Q: The target is a putative RNA polymerase sigma factor from Euzebya, possibly just one domain of it: MGGGSLLDRCRAGDQAAWERLLARYERLVFSIPLNYGLDREQAADVMQSTFTELLANLGTVRDGDRLGAWLATVARRLTWRTIERRSRDQQVAELADRLDPIGDFIDAWNQRNWVVEAVLALDGPCRDLLEAMYLDPARPSYDEIAERLGRSRGGLGPARGRCLDKLREQLRRLDEHA

The starting minibinder is: MSIIRRFFEYIIDFSRSLIRSGGPFSSSERRFIRLLFDFIRLAKAGRLSDREIAFRLIELLEVENRIEEERR

Backbone model:
Amino acid sequence: MGGGSLLDRCRAGDQAAWERLLARYERLVFSIPLNYGLDREQAADVMQSTFTELLANLGTVRDGDRLGAWLATVARRLTWRTIERRSRDQQVAELADRLDPIGDFIDAWNQRNWVVEAVLALDGPCRDLLEAMYLDPARPSYDEIAERLGRSRGGLGPARGRCLDKLREQLRRLDEHA
Amino acid sequence: MSIIRRFFEYIIDFSRSLIRSGGPFSSSERRFIRLLFDFIRLAKAGRLSDREIAFRLIELLEVENRIEEERR
């Protein structure tokens, strides 16, 4: 059943419809603060506040196909409010813990990598820029990169943006021919 | 060291610097953190193809670039 007909019954004050809506979405909504490292008590508080906000906004929420996305947006906002009320040290520690696993996955991703082919297909100036920005182990400063490439420091961002657009296009081309 | 590893090391370094700043985070910074944590969650679950990894890496770099432009 689409969320639209369930949501319409909730607007009409149907308590059973409201309970079914909660049951349908509570796992989605509860998972969001957990993904940011909040504990189960905090996640329950975010979930309660999210559904309280839905109840207050039943008249303005778009119909059913988008309800999950709307709830996720609210839950993320309330999650960030909770994170930002914490002391800086607590916030840093909890968010940093979420980063720790990424090193484990990098080696698994090395075996087939269309990014390498896409970088090699770039024009020389773009390849040079992306290599200097991301791949040079010496980690040159933006001032050093700008000097090396004959650009202003302020021009590096826009130039990088154009080169990332080209890299994305090269990935699309490789994807089409796979 | 592989090119994809160097890109991810850049993202990890940026992420640690961003988180260490302690906020408050802009909408672009919050989007970056969301995309990063979604990426980690899906990677941990084994749900990312090589194609998805490449496109998500580029998306993270694009959002990081927008953050740097906003800081100017």

A: All structures and outcomes here are computed, so any statement about binding is a prediction from a modeled interface, not a measurement.

Q: What happens when the binder takes R5N, I53V and E68V?

A: Predicted affinity holds steady, and the starting design remains the template. In the first helix, N5 gives up arginine's salt bridge to target D107. In the third, V53 keeps target W109 and adds F105, while V68 settles against target Y142. These gains may offset the loss.

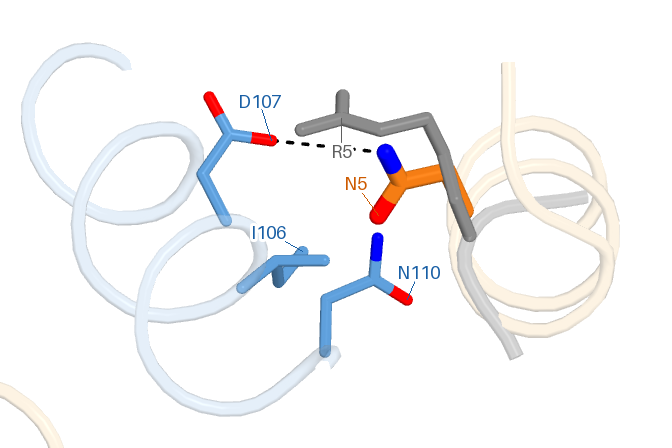
R5N beside target I106, D107 and N110, with the old side chain gray, the new one orange and target residues blue. Throughout, dashed lines are the polar contacts of just the one model drawn; some don't hold up in repeat predictions, and the text doesn't count them.

Q: What about Y10N with E69T?

A: Predicted affinity falls sharply. In the first helix, N10 still hydrogen bonds to target R160 but loses the tyrosine's packing against target Y134. Near the binder's end, T69 drops a hydrogen bond to the backbone of target G157. Either loss could be responsible.

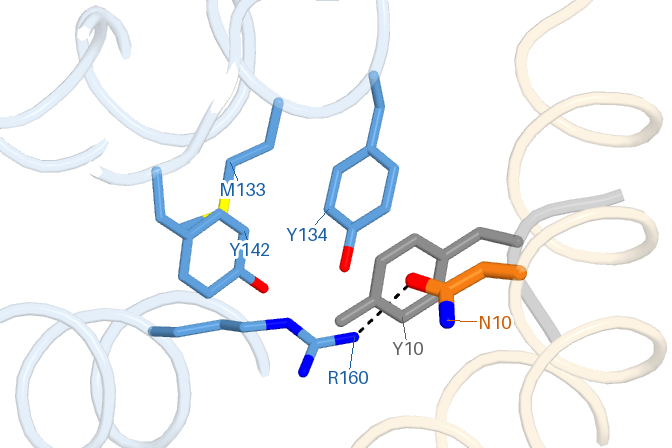
Y10N with target M133, Y134, Y142 and R160.

Q: How does a mutant with F25Y and L57I fare?

A: Predicted affinity rises, and this mutant becomes the template. Y25, in the loop after the first helix, keeps its contact with target W80 and its backbone hydrogen bond to target E84, and now also packs against E84. Position 57 only grazes the target either way. Tyrosine's polar tip may suit this partly charged patch, though neither change is tested alone.

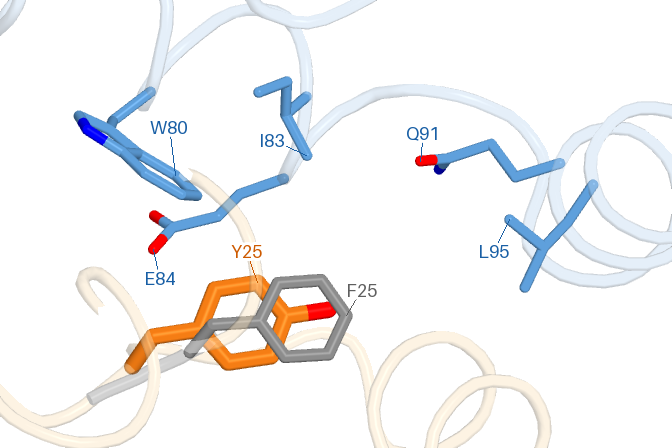
F25Y among target W80, I83, E84, Q91 and L95.

Q: And I4T, I12A and S15A, all in the first helix?

A: The combination is predicted to be helpful, so the template now carries these three along with F25Y and L57I. T4, branched like isoleucine but smaller, keeps target W109 and V115 and adds I106. A12 withdraws from target L99, and position 15 remains marginal. Binder R5 also gains a salt bridge to target D104. Smaller side chains may let the helix seat better, and alanine favors helices.

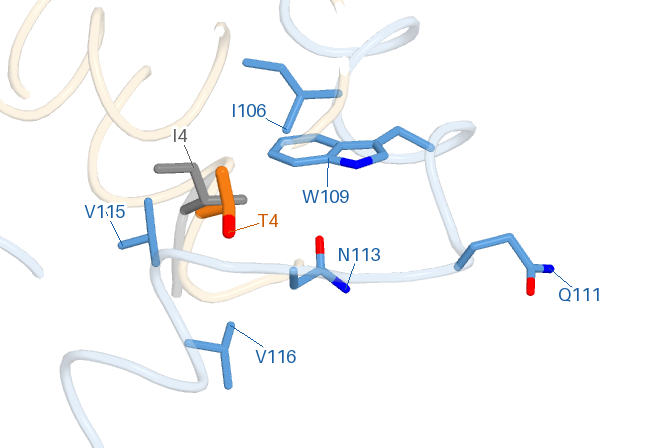
I4T near target I106, W109, N113 and V115.

Q: What do F7Y and F55Y do?

A: They are predicted to be harmless, and the template stays. Y7 retains target V115, Y134 and L135 but loses V119. In the third helix, Y55 trades packing on target R172 for a hydrogen bond to D175. Both sites appear to have room for a hydroxyl.

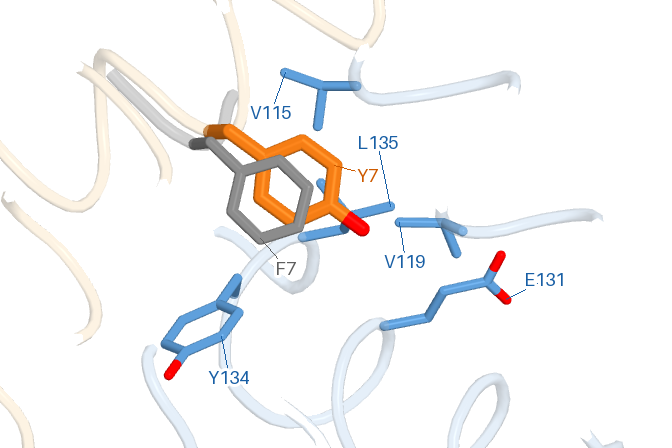
F7Y with target V115, V119, Y134 and L135.

Q: Suppose the template takes I33L, I53S and I58V.

A: Predicted affinity barely moves, so these are not kept. L33, in the second helix, still rests on target W80. V58 retains target L167 and L171 and adds R168. S53 loses target F105 and W109, which suggests that packing from this position is dispensable.

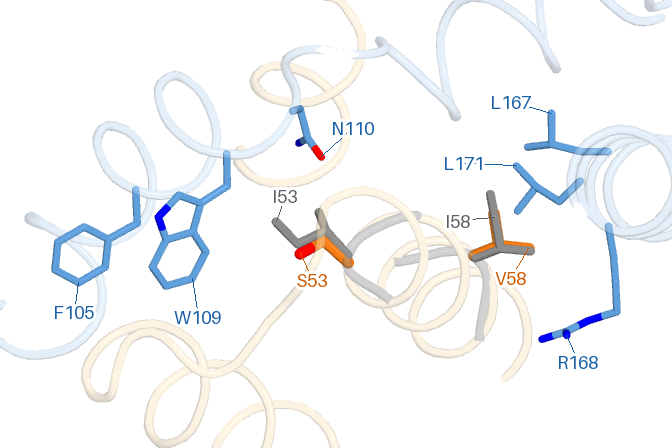
I58V and I53S with target F105, W109, L167, R168 and L171.

Q: What comes of A54G and E59Y in the third helix?

A: Predicted affinity falls. Alanine's methyl group sits against target W114 and L171, whereas glycine only brushes V115 and L171. Position 59 has little contact before and nothing stable after. The likelier cause is glycine, which removes packing and tends to loosen helices.

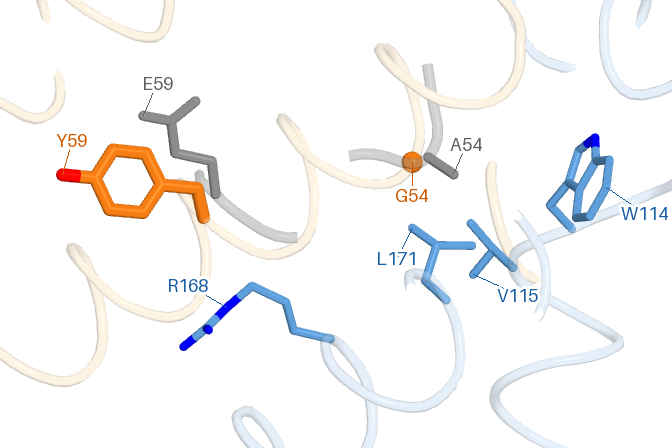
A54G and E59Y with target W114, V115, R168 and L171.

Q: How about R5Q, R30E and D50S?

A: Together they are predicted to be very harmful. Q5 loses salt bridges to target D104 and D107. E30, in the second helix, loses target W80 and E84, and replaces a charge that attracts E84 with one that could repel it. S50, in the third helix, exchanges its contacts with target W109 for hydrogen bonds to N110 and the Q111 backbone. The blame cannot be assigned to one change.

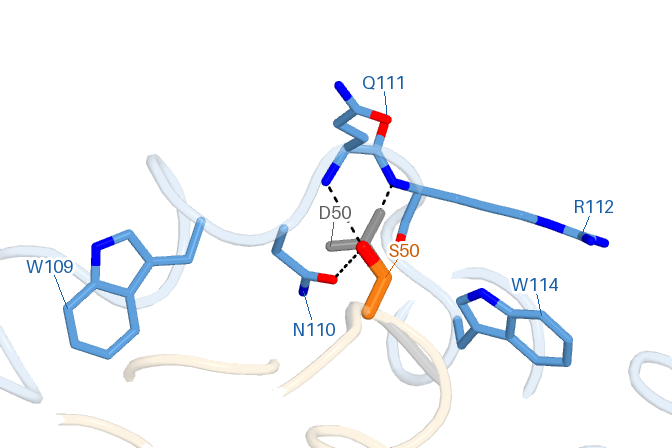
D50S beside target W109, N110, Q111 and R112.

Q: What is the result of T4S, L61N and E62Q?

A: Predicted affinity drops steeply. S4, a methyl group smaller, loses target I106 and V115. N61 gives up packing on target L164 while hydrogen bonding to Y134 and R160. Q62 avoids the like charge of target D165 but reduces a salt bridge with R168 to a hydrogen bond. The new polar contacts apparently cannot repay these losses.

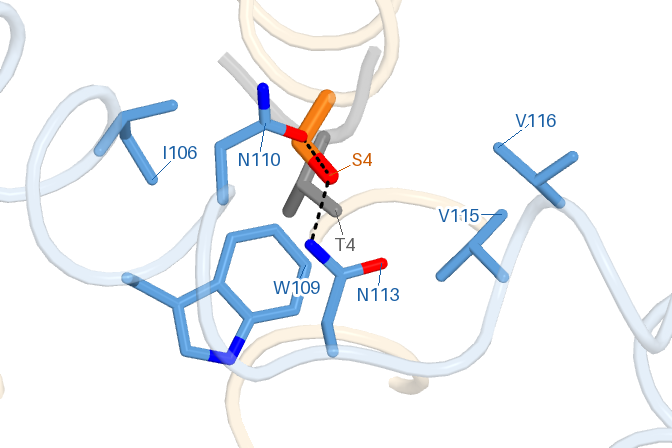
T4S among target I106, W109, N110 and V115.

Q: And I53M with I58Q?

A: This pair is predicted to be strongly harmful. M53 keeps target W109 and swaps F105 for I106. Q58 hydrogen bonds to the backbone of target L164 but places a polar amide against L167 and L171. Since position 53 tolerates valine and serine, and 58 tolerates valine, partly burying that amide is the more plausible cause.

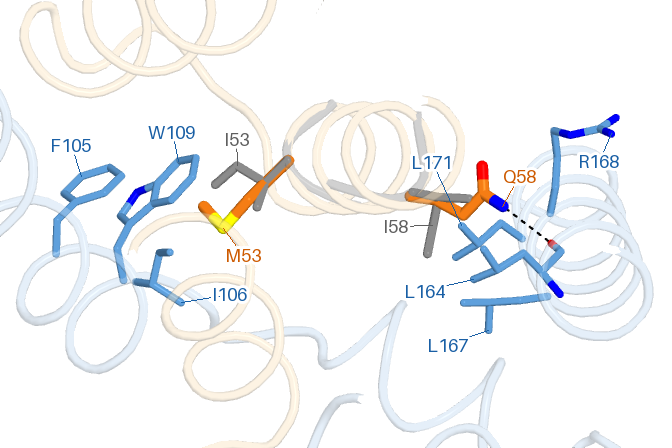
I58Q and I53M with target F105, I106, W109, L164, L167 and L171.

Q: Where do R30K and A54V leave the design?

A: Predicted affinity is about level, and the template is unchanged. K30 keeps target W80 but not the salt bridge to E84. V54 retains target W114 and L171 and adds V115, so this site seems to accept a somewhat larger nonpolar group.

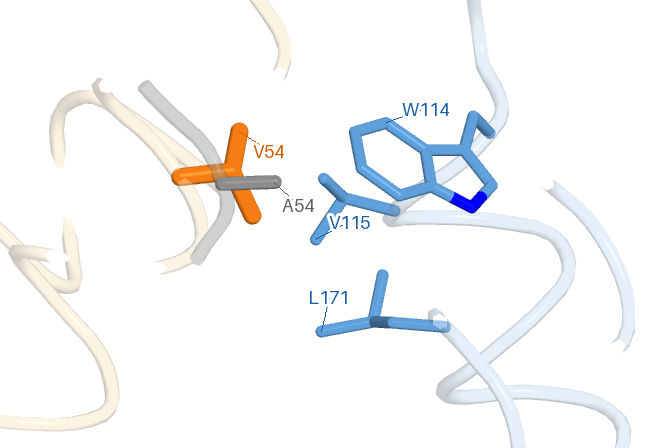
A54V against target W114, V115 and L171.

Q: What follows from R5W and S21V?

A: There is a large fall in predicted affinity, and the binder shifts on the target. W5 packs on target I106 but loses the salt bridges to D104 and D107. Position 21 hardly touches the target with either residue. Asparagine at 5 is tolerated in the starting design, so the ring's bulk may matter beyond the lost charge.

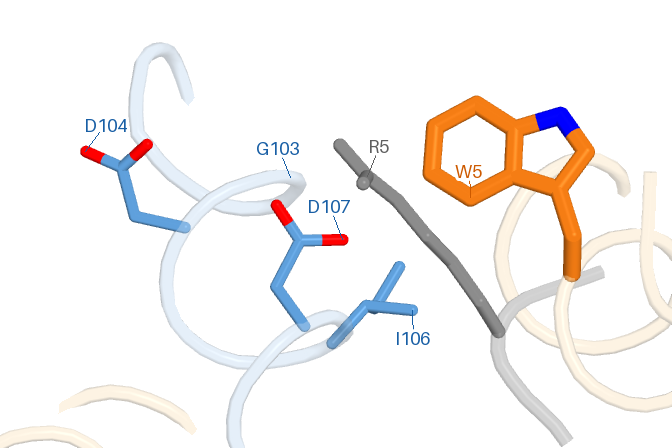
R5W near target G103, D104, I106 and D107.

Q: How do R6K, F37V and F55Y compare with the template?

A: The set is predicted to be harmless and is not carried forward. K6 packs on target L135 as arginine does, and Y55 again hydrogen bonds to target D175. V37, in the second helix, leaves target Y36, G37 and R98 but keeps L95 and finds Q91 and E94, which may compensate.

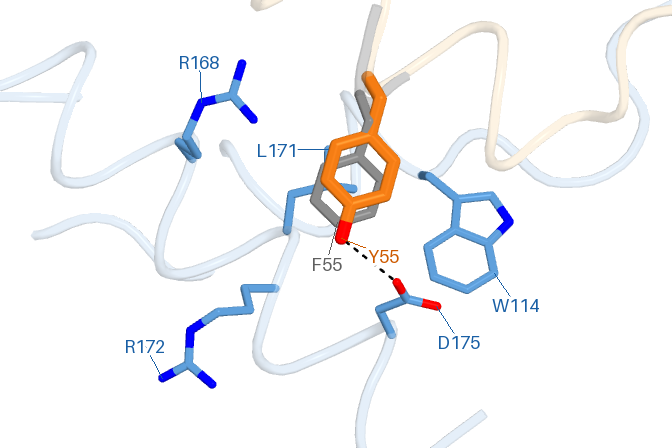
F55Y with target W114, L171, R172 and D175.

Q: What about T4A, I19A and R30E?

A: Predicted affinity falls a long way. A4 loses threonine's packing on target I106, W109 and V115. A19, late in the first helix, keeps target V92 but loses Q91. E30 leaves target W80 and E84 to pair with R88, and binder Y25 comes off W80 too. Several contact patches weaken together, obscuring the cause.

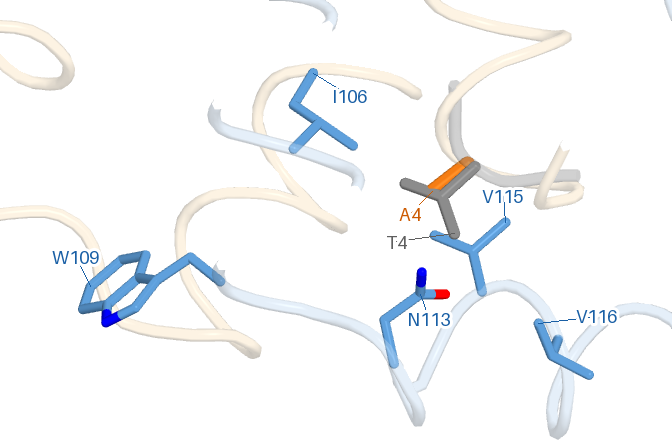
T4A near target I106, W109, N113 and V115.

Q: And P24V with R30V?

A: Predicted affinity is essentially unchanged, and the template stands. Neither valine holds a lasting target contact, and binder Y25, next to V24 in the loop, loses target W80 and E84. The contacts do not explain this tolerance. It does suggest that glutamate at 30, if harmful itself, does more than remove a salt bridge.

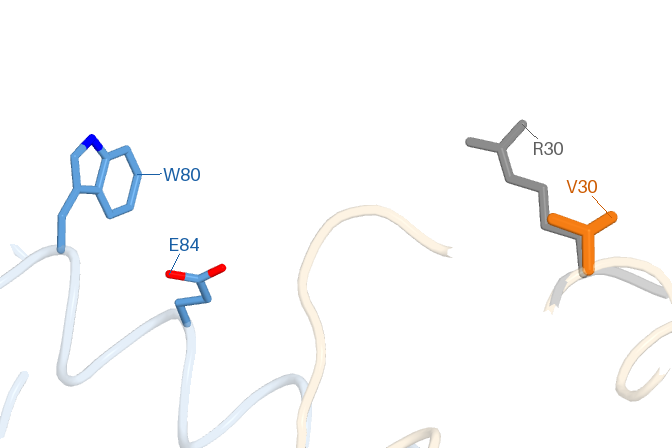
R30V with target W80 and E84.

Q: What happens with F8L and Y10I?

A: They are predicted to be very harmful, and the binder sits differently. F8 lies across target L99, I102, G103 and I106, while L8 keeps only I106 and moves to F105 and W109. I10 retains target Y134 but loses R139. Broad aromatic rings may hold the first helix in place, though their separate effects are unresolved.

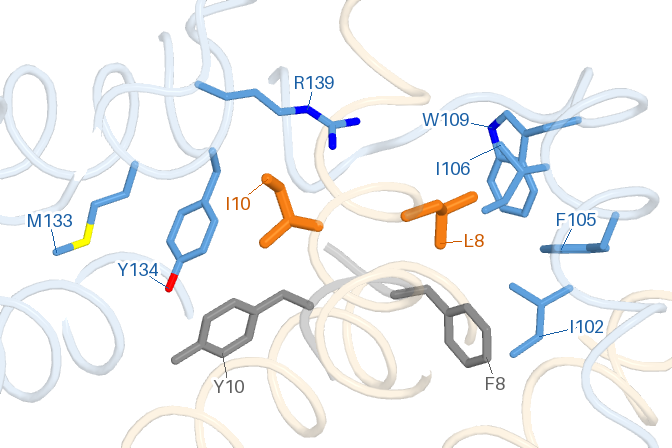
F8L and Y10I with target I102, F105, I106, W109, Y134 and R139.

Q: How does T4A do alongside F37V?

A: Predicted affinity falls. A4 keeps target W109 but loses I106 and V115, and V37 packs only on target E94 and L95. Because F37V is tolerated in another mutant, suspicion rests more on alanine being too small at 4.

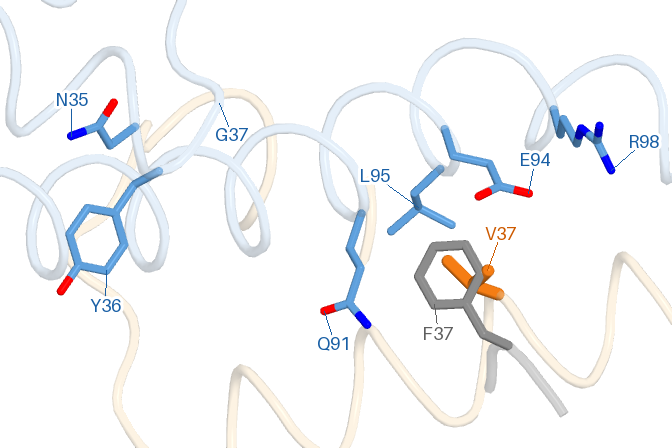
F37V with target Y36, G37, E94, L95 and R98.

Q: Which design is best overall?

A: The template with I4T, I12A, S15A, F25Y and L57I. Its predicted affinity exceeds that of the start, and its interface is modeled with confidence: MSITRRFFEYIADFARSLIRSGGPYSSSERRFIRLLFDFIRLAKAGRLSDREIAFRIIELLEVENRIEEERR

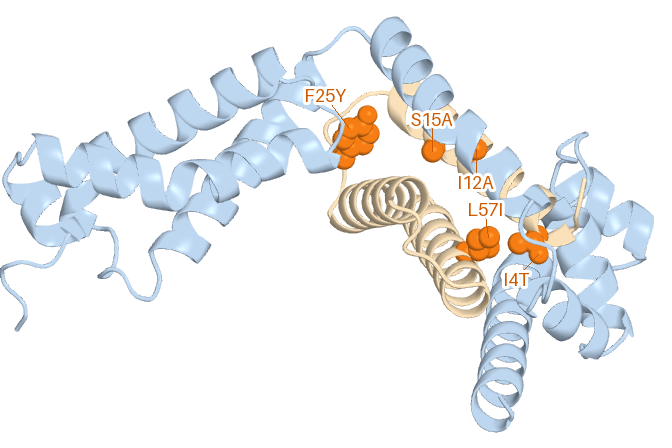
The final complex, with the target pale blue, the binder pale orange and side chains that differ from the start as orange spheres.

Q: What does this target want from a binder?

A: The predictions favor nonpolar packing from the first and third helices, although the changes come in groups, so each preference is an inference. In the first helix, they favor threonine at 4 against target I106, W109 and V115, and aromatic rings at 7, 8 and 10. Binder F7 and Y10 meet target Y134, while F8 covers target L99 to I106. Alanine suits 12 and 15.

In the third helix, they favor alanine or valine at 54, isoleucine or valine at 58, and leucine at 61, facing target W114, Y134, L164, L167 and L171. Around this core, the best design places Y25 on target W80 and E84, R5 by target D104 and D107, and E62 by target R168. Binder positions 30, 37, 53 and 55 allow some variety.

The predictions argue against shrinking 4 to alanine or serine, removing the rings at 8 and 10, and putting polar amides at 58 or 61. Tryptophan at 5, glutamate at 30 and glycine at 54 also appear only in mutants with lower predicted affinity.